# Tuning a nanobody against a Pedobacter response regulator

The starting design was a 126-residue nanobody facing a response regulator transcription factor from an unclassified Pedobacter. Every structure here, and every gain, loss or tie, was a computational estimate rather than a measurement.

Target sequence: MKRIFVLEKDSDILSIISLILHEEGFVVEGVKTVQELRGLLEKRKPNAILLDVISPYFEEAEFCKSLKSSKISRDIPIIVLSTNNQVKEALAKVCADDVISKPFDLNDLISSVKNQLVA

Starting nanobody: QVQLVESGGGLVQAGGSLRLSCAVSGRTSLTGAYGWFRQAPGKEREFVAGITLSDGVTYVADSAKGRFTISRDNAKNSVYLQMDSLKPEDTALYYCAALPRRARLALRIDSFGLYWGQGTQVTVSS

Predicted starting complex, target first:
Amino acid sequence: MKRIFVLEKDSDILSIISLILHEEGFVVEGVKTVQELRGLLEKRKPNAILLDVISPYFEEAEFCKSLKSSKISRDIPIIVLSTNNQVKEALAKVCADDVISKPFDLNDLISSVKNQLVA
Amino acid sequence: QVQLVESGGGLVQAGGSLRLSCAVSGRTSLTGAYGWFRQAPGKEREFVAGITLSDGVTYVADSAKGRFTISRDNAKNSVYLQMDSLKPEDTALYYCAALPRRARLALRIDSFGLYWGQGTQVTVSS
Repeated sequence: MKRIFVLEKDSDILSIISLILHEEGFVVEGVKTVQELRGLLEKRKPNAILLDVISPYFEEAEFCKSLKSSKISRDIPIIVLSTNNQVKEALAKVCADDVISKPFDLNDLISSVKNQLVA
Repeated sequence: QVQLVESGGGLVQAGGSLRLSCAVSGRTSLTGAYGWFRQAPGKEREFVAGITLSDGVTYVADSAKGRFTISRDNAKNSVYLQMDSLKPEDTALYYCAALPRRARLALRIDSFGLYWGQGTQVTVSS
């Protein structure tokens, strides 16, 4: 059973992502803040992290970069969601293993998650 | 292709209860979940509760947690929202929705490509 951590500040979007990923057979732990996500990472290691990031200068973007600097999290695949082309370009270079433009089809999200989960 | 028809709305006093029903028809083997959403006048449509099709796992919005329960009856192709301890702030048009696997995630729920019912009005008086 694969475990996905989801950081999404919009609680409605988080609920919808969680419902769909759960239906695909994932264990989903969703949080709305970076601090909550750090807390989860102290307790257990996910198979992937999904980050909704608005701007390359926001706390979420800096957090994404920090994950690749830590030995406890550097090997965890990170998928970044954003409407912002600058976020996608910046984070693809430094932390993201895949980037997805919003809006997107949920099948594309599911495919990205599955592709990051090496057999 | 999927059709959703809500019923069970009405006028109720604060502290009361209502049970909303959503009759699901048509063909959508690609639906991943069902949900209840609501829209108060002048506000954006917001998530209330959702339920997965495979194992019946539920998600409930913080504003409704402990008061509202979503459930599903596969034999009747129906989705329900039990609303207890109702407050005036719960007054809204309530929508049943089907969340297909191909739904689009955007900045606003109305742009997600969900399948919606027509809504049923819930009015909670003080």

Residues are numbered sequentially along each chain, not by an antibody scheme. The nanobody lay along the target helix spanning Asp12 to Glu24. Its framework residues Phe37 and Phe47 covered the early turns, while CDR2 met target Leu19, His22 and Glu23. CDR3 reached a neighbouring loop, where binder Leu105 formed a backbone hydrogen bond with target Phe104.

## Step 1: Gly32 to Pro, Ile109 to Trp

With Gly32 to Pro and Ile109 to Trp, predicted binding was diminished. In CDR1, glycine had only grazed target Glu23, whereas proline rested against Ile20 and Glu23. In CDR3, tryptophan exchanged isoleucine's contact with target Asp12 for Ile16. These new hydrophobic contacts did not explain the loss, and the starting design remained the running best.

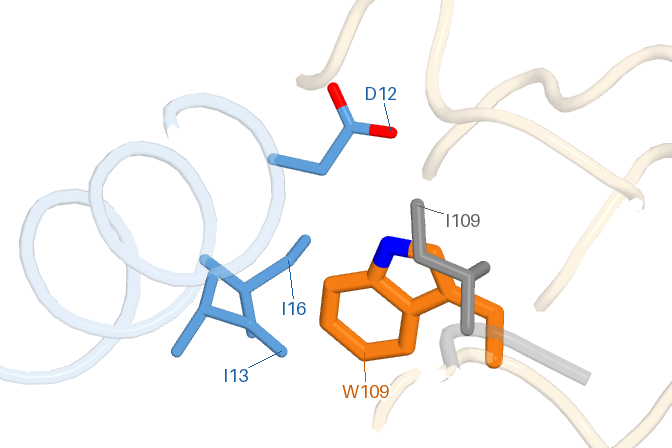
Ile109 to Trp near target Asp12, Ile13 and Ile16, with the old side chain gray, the new one orange and target residues blue. Only one of the repeated predictions is pictured each time, with dashes for its possible hydrogen bonds; the discussion ignores those that don't recur across predictions.

## Step 2: Leu53 to Lys, Arg101 to Asn, Ile109 to Asn

Leu53 to Lys, Arg101 to Asn and Ile109 to Asn gave a binder predicted to be far poorer, with no reliable placement. Binder Leu53 had hydrogen-bonded to target Glu23 through its backbone, Arg101 had formed a salt bridge with Glu24, and Ile109 had touched Asp12. Asparagine supplies neither arginine's charge nor isoleucine's oily surface, so either loss may have mattered.

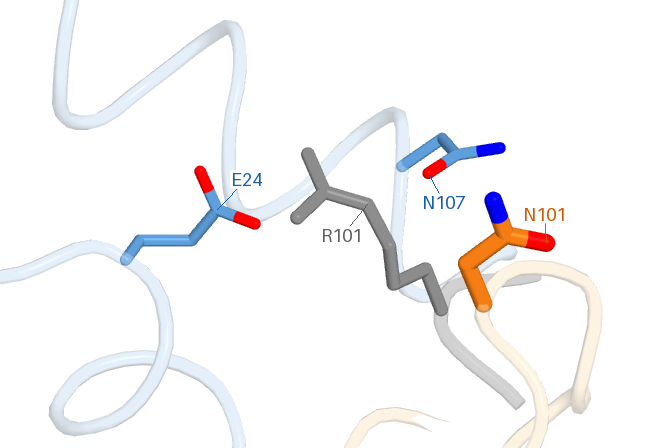
Arg101 to Asn, with target Glu24 and Asn107.

## Step 3: Gly32 to Lys, Leu99 to Tyr

For this binder, Gly32 to Lys with Leu99 to Tyr was expected to hinder binding severely. Gly32 had skimmed target Glu23, and Leu99, in CDR3, had brushed target Ile16, Leu19 and Ile20. Larger side chains may have crowded the helix, but no dependable model emerged to show it.

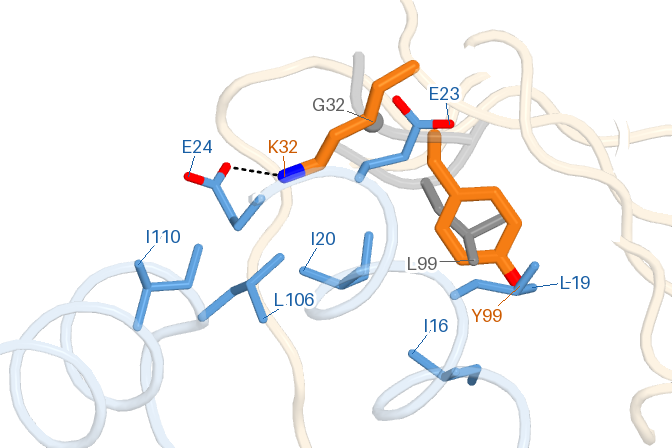
Leu99 to Tyr and Gly32 to Lys, with target Ile16, Leu19, Ile20, Glu23, Glu24, Leu106 and Ile110.

## Step 4: Gly32 to Tyr, Ala106 to Gly

Gly32 to Tyr with Ala106 to Gly was classed as raising predicted affinity. Where glycine had offered almost nothing, tyrosine lay against target Glu23, Glu24, Leu106 and Ile110 and hydrogen-bonded to Glu24. A ring with a polar tip suits such a mixed oily and acidic patch. Binder position 106 kept a faint touch on target Pro103 and lost one on Ile13. Both substitutions entered the running best, though neither had been isolated.

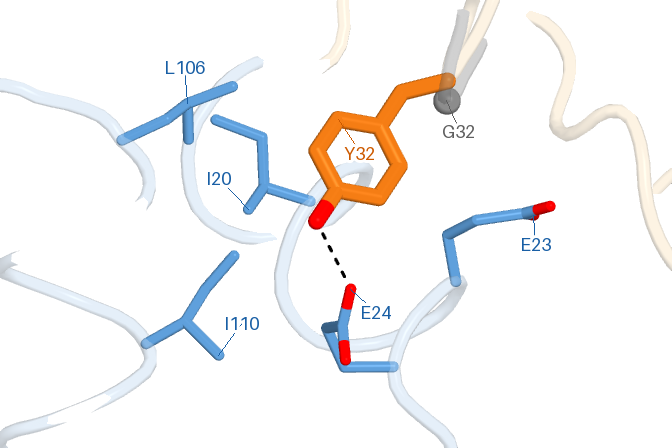
Gly32 to Tyr, with target Ile20, Glu23, Glu24, Leu106 and Ile110.

## Step 5: Ser54 to Tyr, Arg104 to Asp

Modelled binding under Ser54 to Tyr and Arg104 to Asp was greatly impaired, and the placement became uncertain. Ser54, in CDR2, had hydrogen-bonded to target Glu23. Arg104, in CDR3, had lain along target Pro103 and Phe104 and formed a salt bridge with Asp105. Reversing its charge plausibly turned attraction into repulsion.

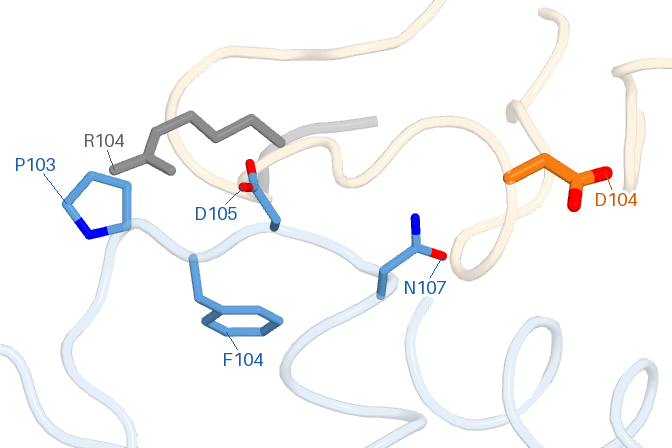
Arg104 to Asp, laid onto the earlier pose, with target Pro103, Phe104, Asp105 and Asn107.

## Step 6: Leu105 to Ser, Ile109 to Arg

According to the prediction, Leu105 to Ser and Ile109 to Arg made the binder much worse at holding the target. Leu105 had rested on target Phe104, and Ile109 had lightly touched Asp12 and Ile16. No trustworthy arrangement was found, perhaps because polar side chains now faced largely hydrophobic surface.

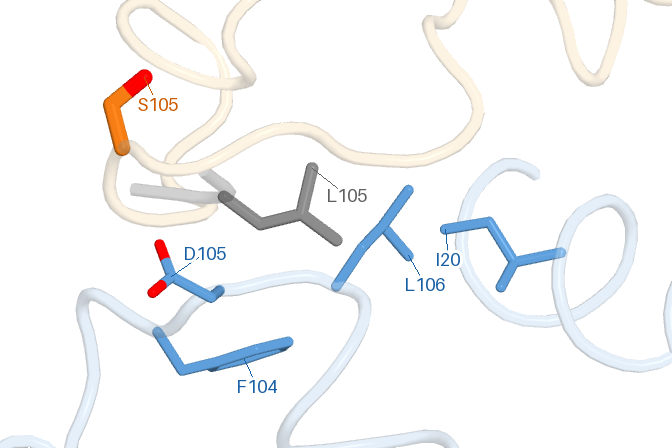
Leu105 to Ser, laid onto the earlier pose, with target Ile20, Phe104, Asp105 and Leu106.

## Step 7: Tyr32 to Gly, Phe112 to Tyr

With Tyr32 to Gly and Phe112 to Tyr, computed binding fell sharply. Glycine surrendered the ring's packing and its hydrogen bond to target Glu24, merely grazing Glu23. Tyr112, in CDR3, kept phenylalanine's contact with target Ile16 but lost Ile13, possibly because a hydroxyl fitted poorly there. Either change could have contributed.

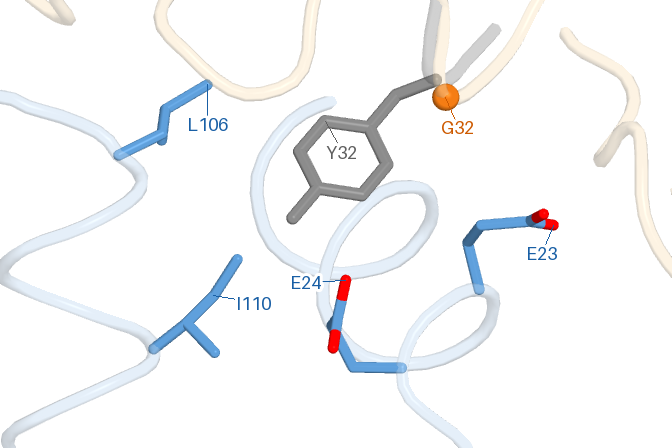
Tyr32 to Gly, with target Glu23, Glu24, Leu106 and Ile110.

## Step 8: Leu105 to Ser, Gly106 to Asn

Leu105 to Ser and Gly106 to Asn yielded a binder modelled as far poorer than the running best. Serine lost both the packing and the backbone hydrogen bond to target Phe104, only brushing Asp105. Asparagine lost glycine's light touch on target Pro103, and binder Arg104 lost its salt bridge. This suggested that the CDR3 segment had loosened from the target loop.

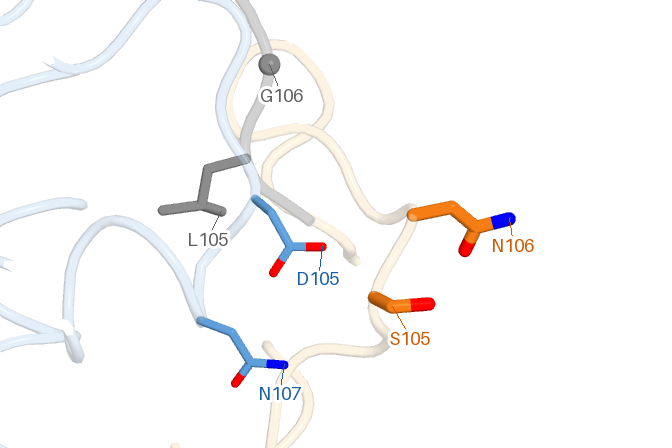
Leu105 to Ser and Gly106 to Asn, the old binder laid onto the new pose, with target Asp105 and Asn107.

## Step 9: Leu105 to Trp, Leu107 to Tyr

Leu105 to Trp with Leu107 to Tyr was predicted to be roughly binding-neutral. Tryptophan retained the hold on target Phe104 and spread across Ile13, Ile16, Ile17, Ile20 and Leu106. Tyrosine added target Pro103 to leucine's contacts with Thr83 and Lys102. However, binder Arg102 replaced Arg104 in the salt bridge, and framework Glu46 approached the like-charged target Asp12. The extra bulk brought no net benefit and was not kept.

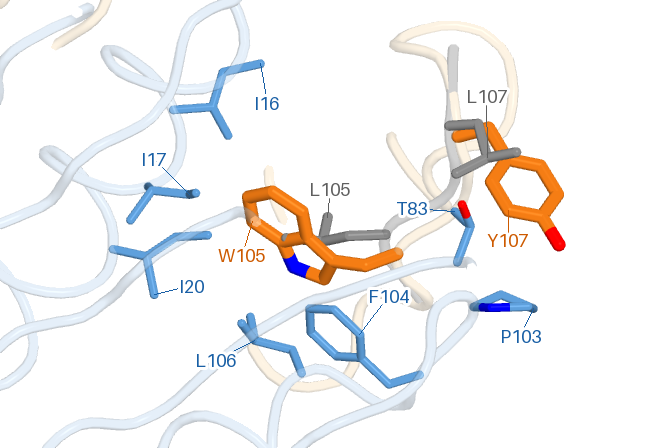
Leu105 to Trp and Leu107 to Tyr, with target Ile16, Ile17, Ile20, Thr83, Pro103, Phe104 and Leu106.

## Step 10: Asp55 to Arg, Ala103 to Leu

Asp55 to Arg with Ala103 to Leu was classed as strongly enhancing predicted affinity. In CDR2, aspartate had hydrogen-bonded to target His22 but sat near the negative Glu23. Arginine instead lay against Glu23, making hydrogen bonds involving each residue's backbone, and binder Thr52 also bonded to Glu23. Leu103 kept alanine's packing against target Leu106 without the backbone bond, while binder Tyr32 traded the glutamates for Ile20. Relief of repulsion was a plausible, unisolated cause. Both substitutions joined the running best.

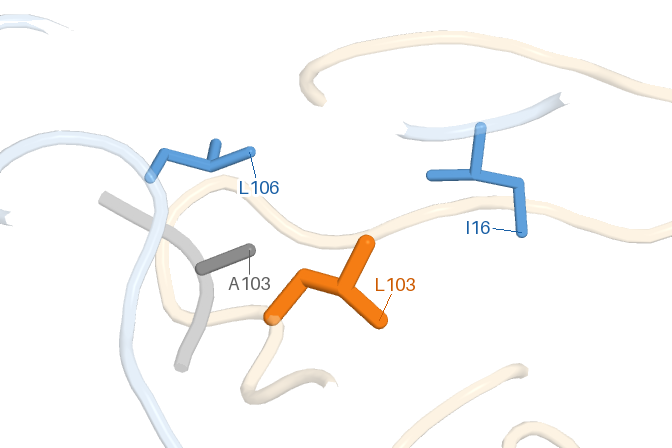
Ala103 to Leu, with target Ile16 and Leu106.

## Step 11: Tyr59 to Asp, Leu107 to His

Expected binding under Tyr59 to Asp and Leu107 to His was impaired. Tyr59, in CDR2, had covered target Ser15, Ser18, Leu19 and His22. Aspartate hydrogen-bonded to His22 and the Leu19 backbone but abandoned the serines. Histidine reduced leucine's packing against target Thr83 to glancing contacts. The new bonds apparently could not repay the lost coverage.

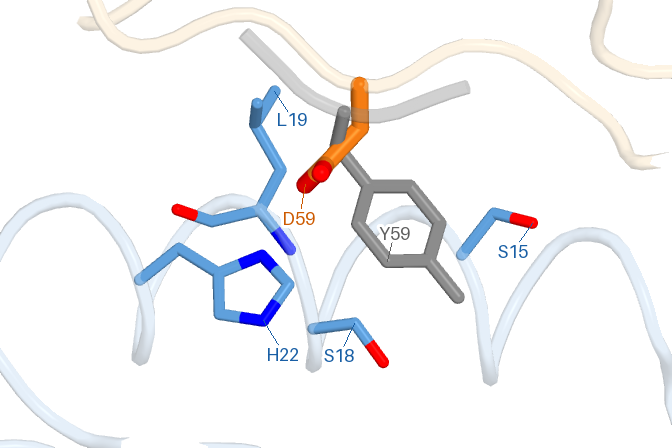
Tyr59 to Asp, with target Ser15, Ser18, Leu19 and His22.

## Step 12: Leu53 to Ala, Gly113 to Asp

By the prediction, Leu53 to Ala and Gly113 to Asp left the binder about equally good at holding the target. Neither position, in CDR2 and CDR3 respectively, made steady contact before or after, and hydrogen bonds elsewhere were both gained and lost. The running best stood.

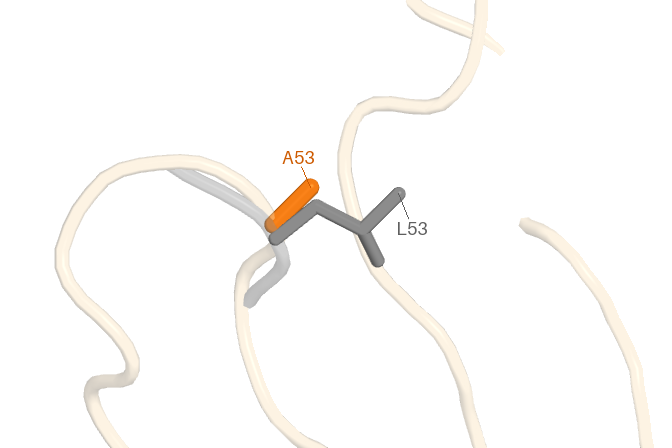
Leu53 to Ala, with no target residue close enough to draw.

## Step 13: Ser54 to Arg, Arg102 to Asp, Leu107 to Ser

With Ser54 to Arg, Arg102 to Asp and Leu107 to Ser, predicted binding was enhanced. Position 54 only grazed target Glu23 in either form, and binder position 102 remained without steady contact. Serine gave up leucine's packing against target Thr83. Elsewhere, binder Ile109 gained target Ile13, while Leu103 left target Leu106. These contacts did not clearly explain the gain, but all three substitutions were carried forward.

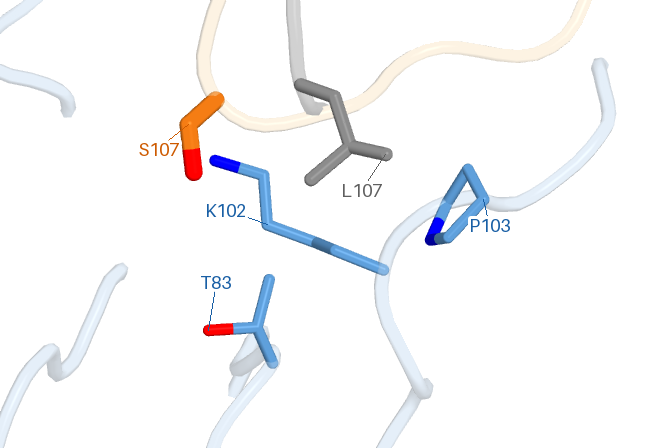
Leu107 to Ser, with target Thr83, Lys102 and Pro103.

## Step 14: Thr52 to Arg, Val57 to His, Leu99 to Asn

Thr52 to Arg, Val57 to His and Leu99 to Asn produced a binder predicted to be much poorer, with no convincing fit. Thr52 had touched target Leu19 and bonded to Glu23, Val57 had met His22 and Glu23, and Leu99 had rested on Ile16. Crowding in CDR2 or lost hydrophobic contact could have been responsible.

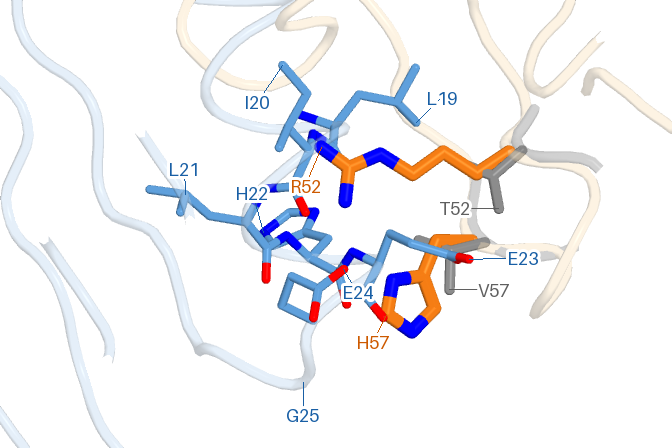
Val57 to His and Thr52 to Arg, laid onto the earlier pose, with target Leu19 through Gly25.

## Step 15: Tyr32 to Lys, Arg54 to Val

Tyr32 to Lys with Arg54 to Val was computed to hinder binding. Lysine kept tyrosine's contact with target Ile20 and formed a salt bridge with Glu24, but lost Leu106. Valine, like arginine, only skimmed target Glu23. The salt bridge seemingly did not compensate for losing the ring, the charge at position 54, or both.

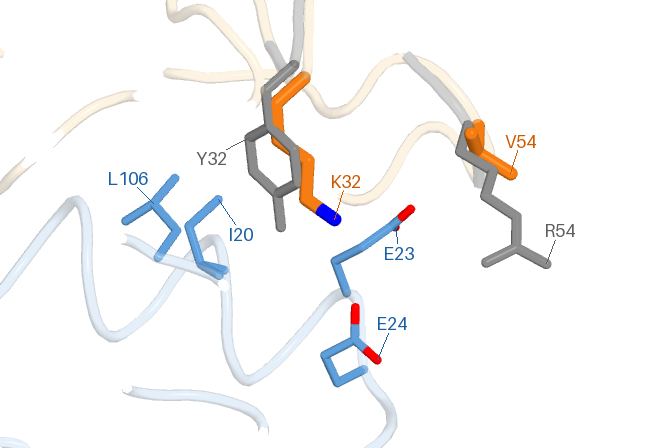
Tyr32 to Lys and Arg54 to Val, with target Ile20, Glu23, Glu24 and Leu106.

## Step 16: Arg104 to Tyr, Ile109 to Tyr

Arg104 to Tyr with Ile109 to Tyr was classed as reducing predicted affinity. Tyr104 still covered target Pro103, Phe104 and Asp105 but lacked arginine's hydrogen bond to the Pro103 backbone. Tyr109 lost isoleucine's contacts with target Asp12, Ile13 and Ile16. Either loss could have mattered.

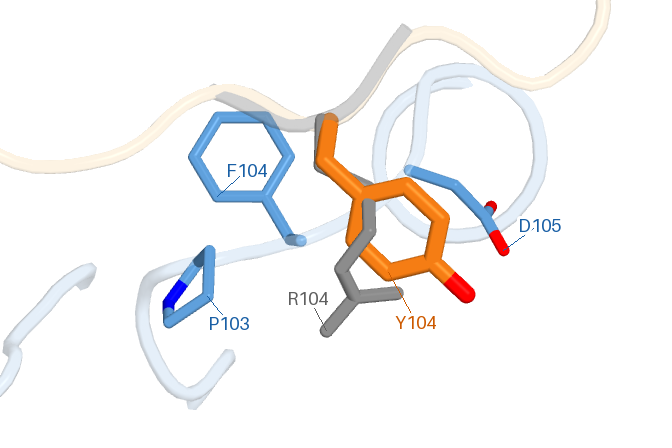
Arg104 to Tyr, with target Pro103, Phe104 and Asp105.

## What this target wants from a binder

The overall best came from step 13, with a confidently modelled interface and far better predicted binding than the start. It carried Tyr32, Arg54, Arg55, Asp102, Leu103, Gly106 and Ser107.

Final nanobody: QVQLVESGGGLVQAGGSLRLSCAVSGRTSLTYAYGWFRQAPGKEREFVAGITLRRGVTYVADSAKGRFTISRDNAKNSVYLQMDSLKPEDTALYYCAALPRDLRLGSRIDSFGLYWGQGTQVTVSS

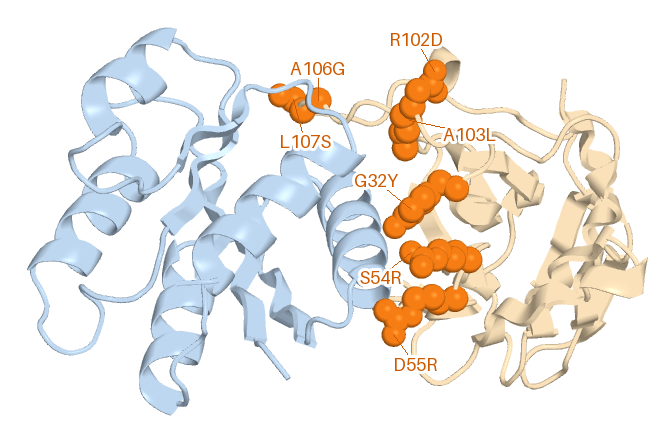
The final complex, with the target pale blue, the binder pale orange and side chains differing from the start as orange spheres.

Because substitutions always came in groups, preferences at single positions remain inferences. The predictions favored hydrophobic cover for the target helix: binder Phe47, Leu99, Leu105 and Ile109 around Ile16, Tyr59 over Leu19, and Tyr32 between target Ile20 and Leu106. Around target Glu23, they favored compact Thr52 and Val57, with arginine rather than aspartate at binder position 55. Along the target loop from Lys102 to Asp105, they favored binder Arg104, a hydrophobic residue at 105 and glycine at 106, all hydrogen-bonding to the loop. Binder positions 53, 107 and 113 appeared more forgiving.

The predictions argued against acidic side chains beside target Glu23 or Asp105, serine at binder position 105, and replacing Tyr32 or Ile109. Added bulk or a new salt bridge did not by itself signal better predicted binding.